# Shaping a nanobody against a spherulin 4-like protein

The target is a spherulin 4-like cell surface protein from the fungal group Pleosporineae. Its site combines helices and neighbouring loops, with acidic side chains set among alanines and aromatic rings.

Target sequence: MNGSVIVPLYIYPSVGAWTPIYNMASAYPQLQFTAIVNIYNGPGEGALPSKEYSQAMGILNSLINVRTIGYVATSWCTRNLSSVLDEIAAYSFWGEYDSSMAIHGIFVDETPTQYVPDHVTYLQTISQAVHESPGLRDDYIGKPISFISVLLPFRAPIETQTL

Starting nanobody: QVQLVESGGGLVQAGGSLRLSCAASGSILSIGVRGWYRQAPGKQRELVAAITANGSAGYADSVKGRFTLSRDNAKNTVYLQMNSLKPEDTAVYYCNVFYLGNYWGQGTQVTVSS

Co-folded model of the target and the binder:
């Protein structure tokens, strides 16, 4: 019943630019829209987003069937882990500063397709950081999925493994 | 365990300057968002300035242009340079590290006399 649609919202929110997602969410209230917010492949340069992003995030977060997730990239787990964790902390800080800007989770891009034990630890650390980030509305984690599963719900986060 | 130690507060005349320091000890995180909050008597704690690990800083409108937040990676320390101080800047200033939750210093008093 409850479908999910992933929207790569990789455009600057100049006036009117995000209106199409607002309209789609209104037209299809039975669907969950998960919007990926991406400011230069991350939360942007500042501790807080620009005024335009802040205002647009507030509108987006006011829609009951829209969930927002912030983009980070791992470069197939070769990117310095502390840099990824710092970006997650920056996204979390938005919600600590202003709850209307709080995003629901993190989209972890460029994840490996091959199993390597060190990558598991790397991704588990990211998952734990998202779980423990108090400024996020949820602990939602998205990742790239196969073309076939693009329309499936992606509520399967990168979780801390149970031992 | 993260420990945050503020220093540099005190009494200063209006128009003067102070430099607050916040050292993180215990070889804990160099990541996350670091910042300063302040709380005047009878008011809510408010964000003054915050800086990411990559060095980008943001400021509350009330201090923009007068305060500068910077970091020293070698000492794991952030600094708040406060210039052109006004009596309304009088508050307890708290160092904050935001990473997987909030870590707070004990606070340092800044008093600006007219």
């Amino acid at each position: 019943m409850n479908g999910s649609v992933i929207v790569p919202l990789y455009i600057y929110p100049s006036v009117g630019a995000w209106t199409p997602i607002y309209n789609m969410a209104s037209a299809y209230p039975q669907l969950q829209f998960t919007a990926i917010v991406n400011i230069y492949n991350g939360p942007g340069e500042g501790a807080l987003p620009s005024k335009e992003y802040s205002q647009a995030m507030g509108i987006l977060n006011s829609l009951i069937n829209v969930r927002t997730i912030g983009y980070v990239a791992t470069s197939w787990c070769t990117r310095n882990l502390s840099s990824v964790l710092d970006e997650i902390a920056a996204y979390s800080f938005w919600g600590e500063y202003d709850s209307s800007m709080a995003i629901h989770g993190i989209f972890v891009d460029e994840t490996p397709t091959q199993y390597v034990p060190d990558h598991v630890t790397y991704l588990q650390t990211i998952s734990q950081a998202v779980h423990e980030s108090p400024g996020l509305r949820d602990d939602y984690i998205g990742k790239p999925i196969s073309f076939i599963s693009v329309l499936l719900p992606f509520r399967a986060p990168i979780e801390t493994q149970t031992l | 365990q993260v420990q945050l130690v503020e220093s540099g507060g005190g009494l200063v005349q209006a128009g003067g300057s102070l430099r607050l320091s916040c050292a993180a000890s215990g070889s804990i995180l160099s990541i996350g968002v670091r910042g300063w909050y302040r709380q005047a008597p009878g008011k809510q704690r408010e964000l003054v300035a915050a800086i990411t690990a990559n060095g980008s800083a943001g400021y509350a409108d009330s201090v923009k242009g007068r305060f500068t937040l910077s970091r020293d990676n070698a000492k794991n320390t952030v600094y708040l340079q406060m210039n052109s101080l006004k009596p309304e800047d009088t508050a307890v200033y708290y160092c904050n590290v935001f990473y997987l939750g909030n870590y707070w210093g004990q606070g340092t008093q800044v008093t600006v006399s007219s």

Residues are numbered sequentially along each chain, not by an antibody scheme. Every structure and every effect on binding described here comes from computation rather than experiment.

## V33G

Q: Binder Val33, in CDR1, rests against target Ala90 and Phe93. What happens if glycine takes its place?

A: The swap is predicted to impair binding. The mutant cannot be placed reliably, but losing a hydrophobic contact is a plausible cause. The starting nanobody remains the best design so far.

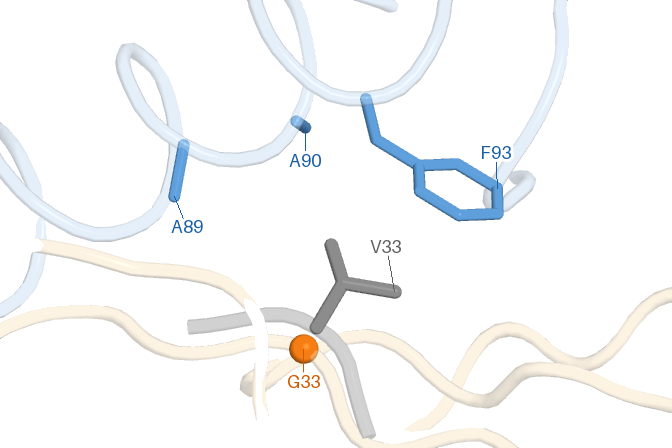
V33G is laid onto the earlier pose, with the old residue gray, the new one orange, and target Ala89, Ala90 and Phe93 blue. Only one of the repeated predictions is pictured each time, with dashes for its possible hydrogen bonds; a bond that most other predictions lack is treated as absent in the text.

## V33M

Q: How does methionine, longer and more flexible, fare in valine's place against target Ala90 and Phe93?

A: It is also predicted to impair binding, so valine stays. No dependable pose emerges, though the result suggests that hydrophobicity alone is not enough here.

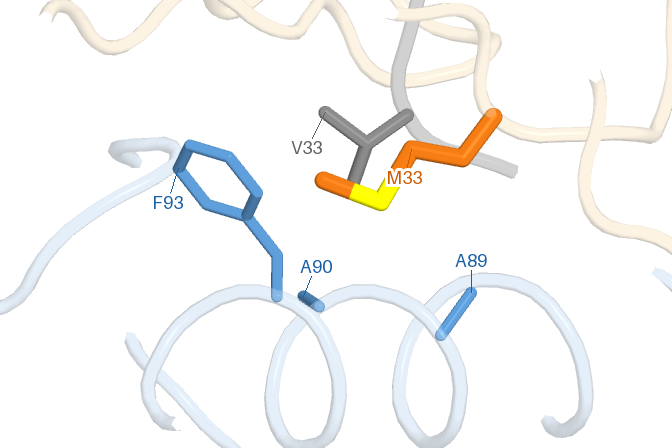
V33M is shown with target Ala89, Ala90 and Phe93.

## V33Y + G58T

Q: Binder Val33 meets target Ala90 and Phe93, while binder Gly58, in CDR2, grazes target Ala47. What do tyrosine and threonine do together?

A: The pair is predicted to impair binding and is dropped. The pose is uncertain. Tyrosine may be too bulky, but this mutant cannot separate the two swaps.

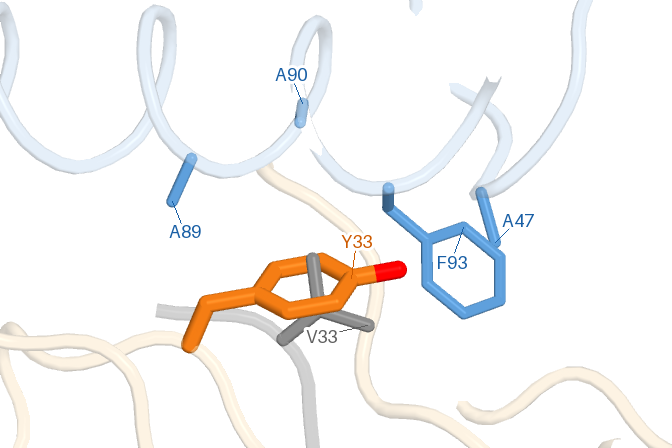
V33Y appears with target Ala47, Ala89, Ala90 and Phe93.

## F98S

Q: Binder Phe98, in CDR3, lies against target Ser92, Phe93, Glu96 and Pro134. What if it becomes a small, polar serine?

A: Impaired binding is predicted, and phenylalanine stays. The new contacts are unresolved, but serine probably cannot cover the surface that the ring spans.

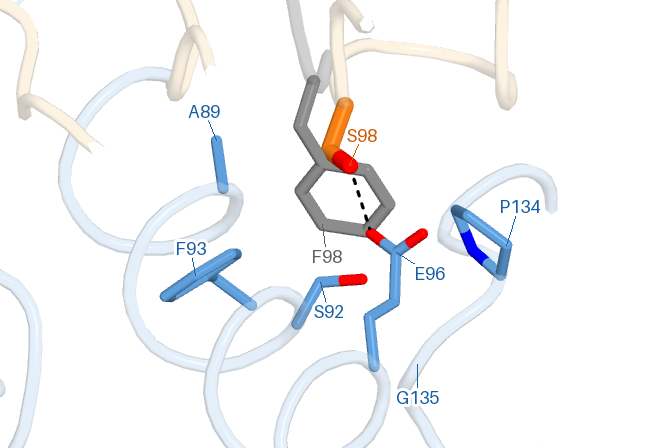
F98S is shown among target Ser92, Phe93, Glu96 and Pro134.

## S56G

Q: Binder Ser56, in CDR2, hydrogen-bonds to the backbone of target Glu45 and leans on Gly46. What follows from removing its side chain?

A: The swap is predicted to improve binding greatly, giving a new best design so far. Gly56 only brushes target Glu45, Gly46 and Ala47, so contacts do not explain the gain. Perhaps glycine lets CDR2 adopt a less strained backbone.

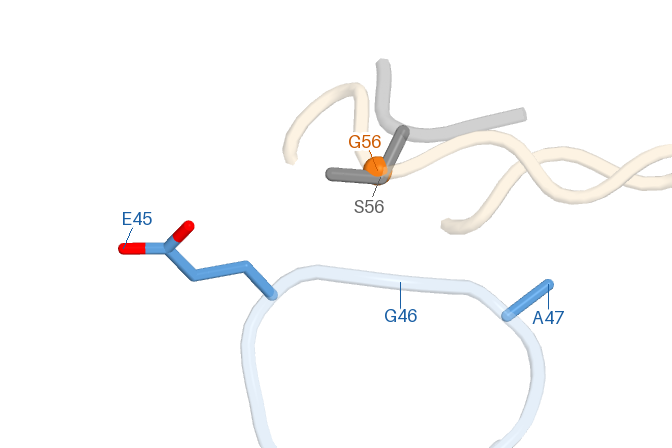
S56G appears beside target Glu45, Gly46 and Ala47.

## I31L + G101Y

Q: Binder Ile31, in CDR1, sits against target Ser82 and Asp86, and binder Gly101, in CDR3, just reaches target Pro134. How do leucine and tyrosine compare?

A: Together they are predicted to impair binding, and neither is kept. Leu31 makes only faint contact with the same partners, and Tyr101 skims target Glu132. Looser packing may contribute, though either swap could be responsible.

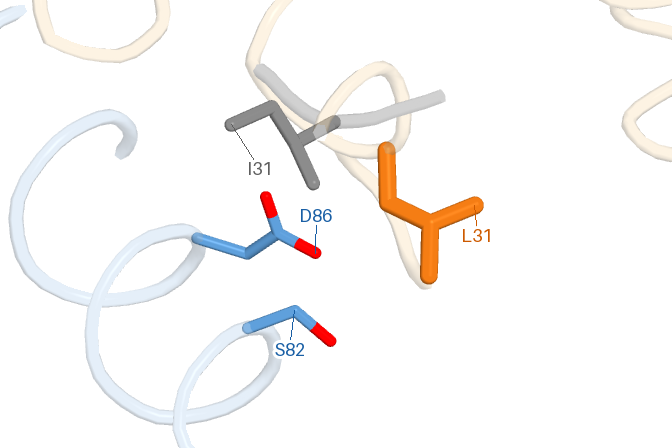
I31L is shown with target Ser82 and Asp86.

## G32S

Q: The backbone of binder Gly32, in CDR1, hydrogen-bonds to target Asp86. What does adding a serine side chain do?

A: It is predicted to impair binding severely, so glycine stays. With no trustworthy pose, we can only infer that the position lacks room or needs glycine's backbone freedom.

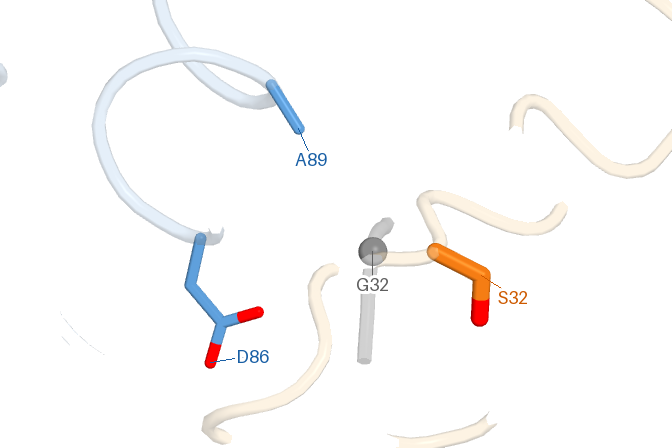
G32S appears near target Asp86 and Ala89.

## V33T + A50R

Q: In the best design so far, binder Val33 and CDR2 residue Ala50 both press on target Phe93. What if they become threonine and arginine?

A: This mutant is predicted to impair binding sharply and is set aside. Its placement is unclear. Polar groups may suit this hydrophobic contact poorly, but neither swap is tested alone.

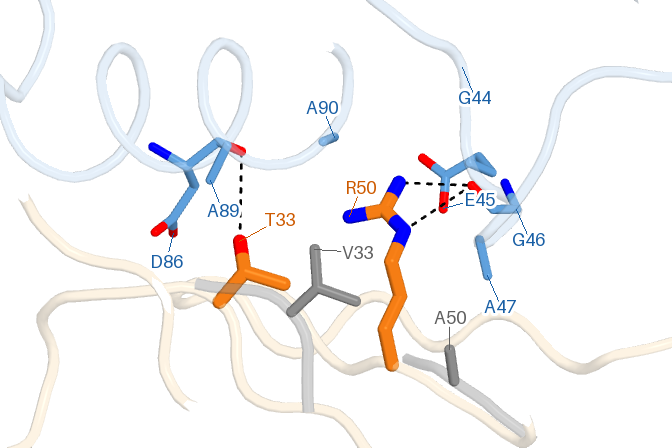
V33T + A50R is shown with target Gly44 to Ala47, Asp86, Ala89 and Ala90.

## A57H

Q: Binder Ala57, in CDR2, lightly touches target Gly46 and Ala47. How does histidine fare there?

A: The prediction is impaired binding, and alanine stays. His57 forms a backbone-to-backbone hydrogen bond with target Ala47, so the contacts leave the loss unexplained. An added bond need not mean a net gain.

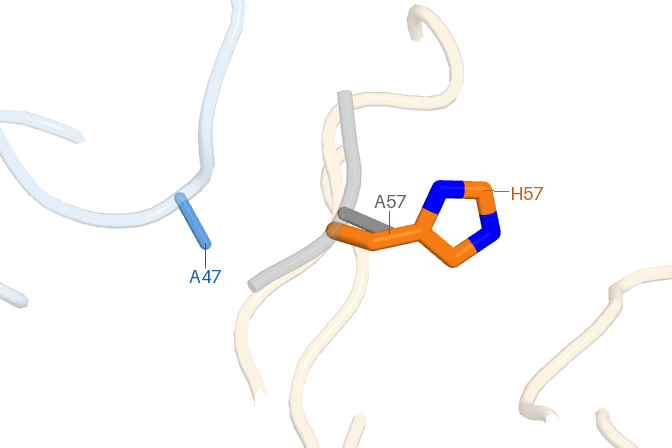
A57H appears beside target Ala47.

## F98W

Q: Binder Phe98 still covers target Ser92, Phe93, Glu96 and Pro134. What about a larger aromatic side chain?

A: Tryptophan is predicted to impair binding heavily and is not kept. The model finds no convincing pose; the wider ring may fit this surface less well.

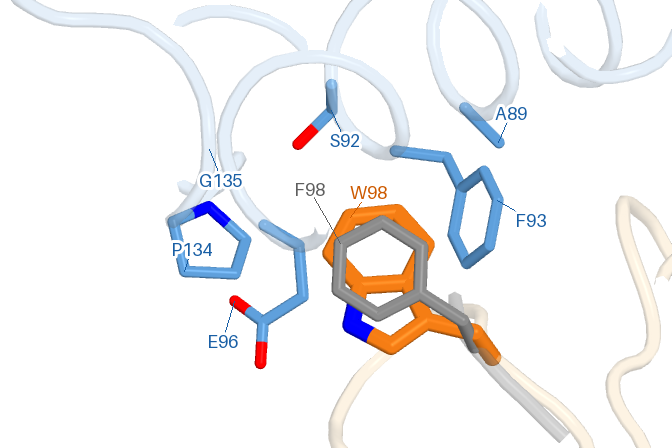
F98W is laid onto the earlier pose among target Ser92, Phe93, Glu96 and Pro134.

## V33W

Q: Binder Val33 contacts the ring of target Phe93. What happens when it becomes tryptophan, itself aromatic?

A: Binding is predicted to be greatly impaired, so valine remains. The pose is unresolved, but with glycine and methionine also disfavored, valine's compact, branched shape seems to matter.

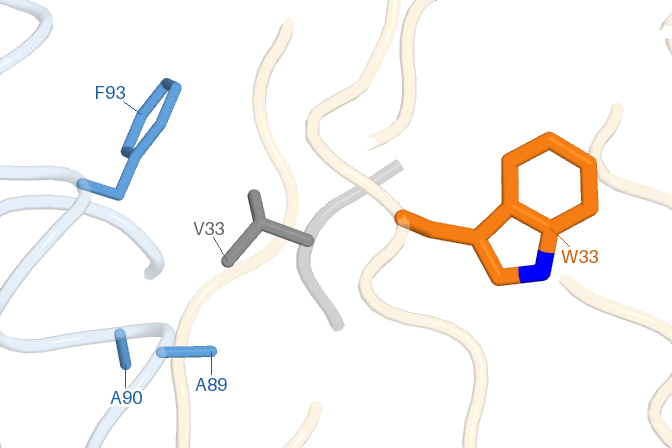
V33W is laid onto the earlier pose beside target Ala89, Ala90 and Phe93.

## A50L

Q: Binder Ala50 offers target Phe93 only a methyl group. What does a bigger hydrophobic side chain do?

A: Leucine is predicted to impair binding strongly and is discarded. Crowding against the ring is a reasonable guess, with no reliable structure to confirm it.

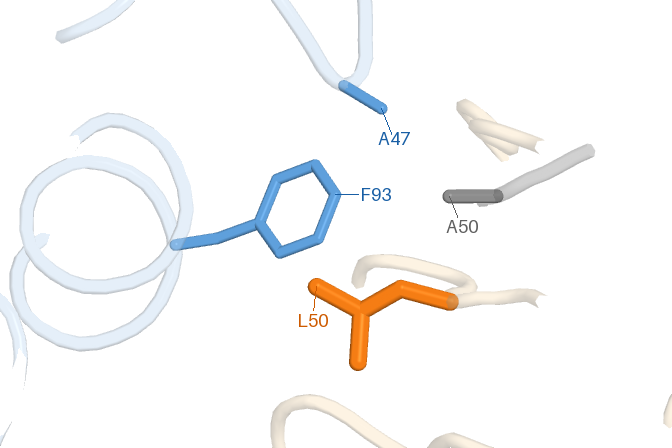
A50L is shown with target Ala47 and Phe93.

## A50G

Q: And if binder Ala50 instead loses the methyl group that meets target Phe93?

A: This too is predicted to impair binding strongly, so alanine stays. The pose is again uncertain. Taken with leucine, the result suggests a space that a methyl group just fills.

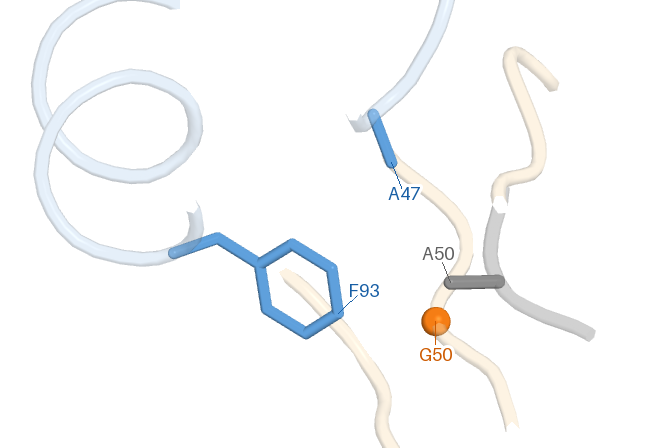
A50G is shown with target Ala47 and Phe93.

## T52R

Q: Binder Thr52, in CDR2, rests on target Ala47. What does a long, positively charged arginine do there?

A: It is predicted to improve binding greatly, and joins S56G in the best design so far. Arg52 hydrogen-bonds to the backbone of target Gly44 and Gly46, lies along Ala47 and Ala90, and forms a salt bridge with Asp86. Its reach probably helps by engaging loop and helix at once.

Elsewhere, binder Ala53 gains a backbone hydrogen bond to target Asp86 as binder Gly32 loses its own, and binder Leu100 loses its packing against target Ala129.

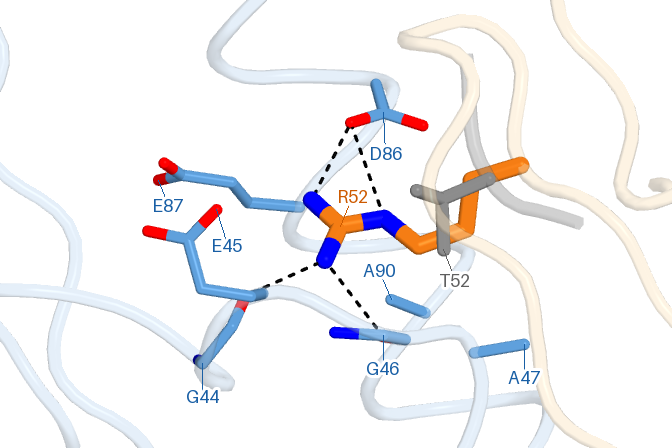
T52R appears with target Gly44, Gly46, Ala47, Asp86 and Ala90.

## F98W alongside Arg52

Q: With binder Arg52 in place, Phe98 still meets target Ser92, Phe93, Glu96 and Pro134. How does tryptophan fare in this setting?

A: The swap is predicted to impair binding, and phenylalanine stays. Trp98 keeps those partners, hydrogen-bonds to target Ser92 and reaches Gly135, while binder Val33 gains contact with target Ala89. These additions do not account for the loss; accommodating the larger ring may carry a cost.

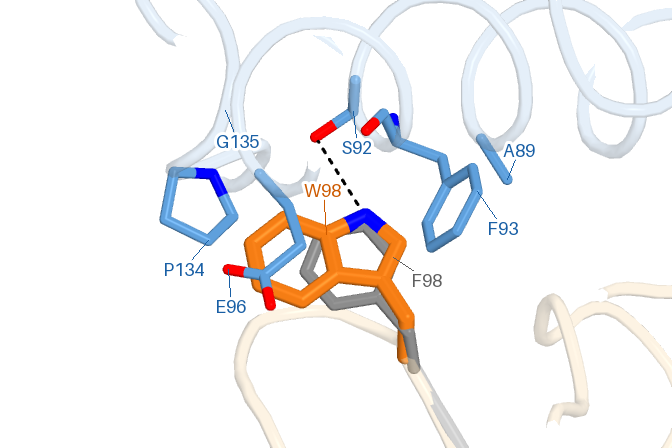
F98W is shown among target Ala89, Ser92, Phe93, Glu96, Pro134 and Gly135.

## G58T + L100R

Q: Binder Gly58 grazes target Ala47, and binder Leu100, in CDR3, lies against target Glu132. What do threonine and arginine do together?

A: The pair is predicted to improve binding, and both swaps are kept. Thr58 hydrogen-bonds to the backbone of target Ala47 and Leu48 and nestles against Leu48. Binder Arg100 keeps the contact with target Glu132 and adds a salt bridge. Either set of polar contacts could explain the gain, since neither swap is isolated.

Binder Asn102 also comes to rest on target Glu96, while binder Leu47 and Tyr99 lose their packing against target Phe93 and Ala89, respectively.

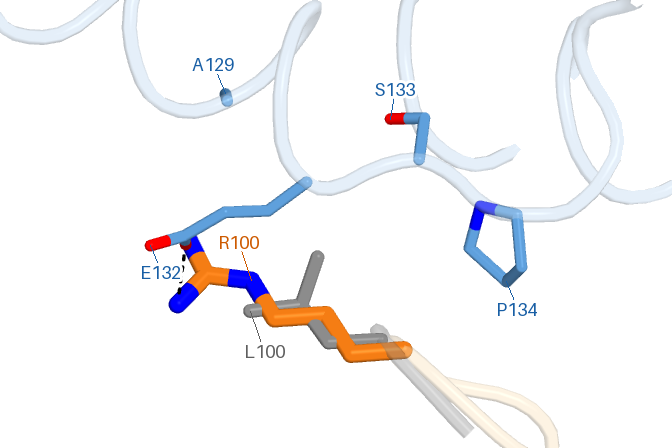
L100R appears with target Ala129, Glu132, Ser133 and Pro134.

## T52R + S56G + G58T + L100R

The overall best design carries these four swaps. Together they are predicted to improve binding greatly over the start, and the interface is modelled with confidence.

Final nanobody: QVQLVESGGGLVQAGGSLRLSCAASGSILSIGVRGWYRQAPGKQRELVAAIRANGGATYADSVKGRFTLSRDNAKNTVYLQMNSLKPEDTAVYYCNVFYRGNYWGQGTQVTVSS

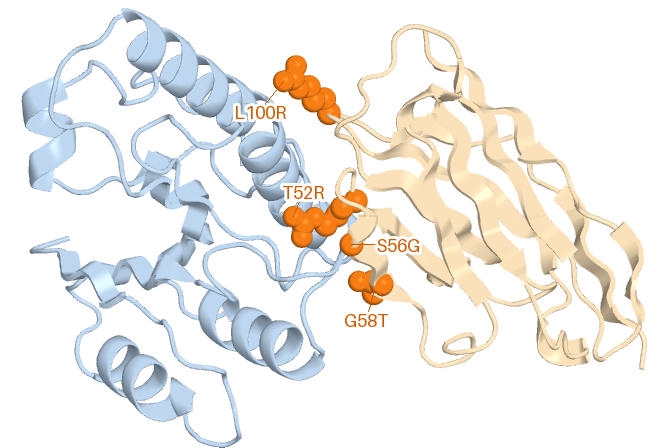
The final complex shows the target in pale blue and the binder in pale orange, with side chains that differ from the start as orange spheres.

## What this target wants from a binder

The predictions favor a closely fitted hydrophobic centre around target Phe93, made of binder Val33, Ala50 and Phe98. Both smaller and larger replacements are disfavored at all three positions.

Around that centre, they favor polar side chains that reach acidic groups and exposed backbone. Binder Arg52, spanning target Asp86 and the loop at Gly44 and Gly46, has the clearest support. Binder Thr58, on the same target loop, and Arg100, facing target Glu132, are supported only as a pair. Glycine is preferred to serine at binder positions 32 and 56.

The predictions argue against resizing the central side chains, and against judging a swap by its hydrogen bonds alone: binder His57 and Trp98 each add one yet impair predicted binding, while Gly56 gives one up and improves it.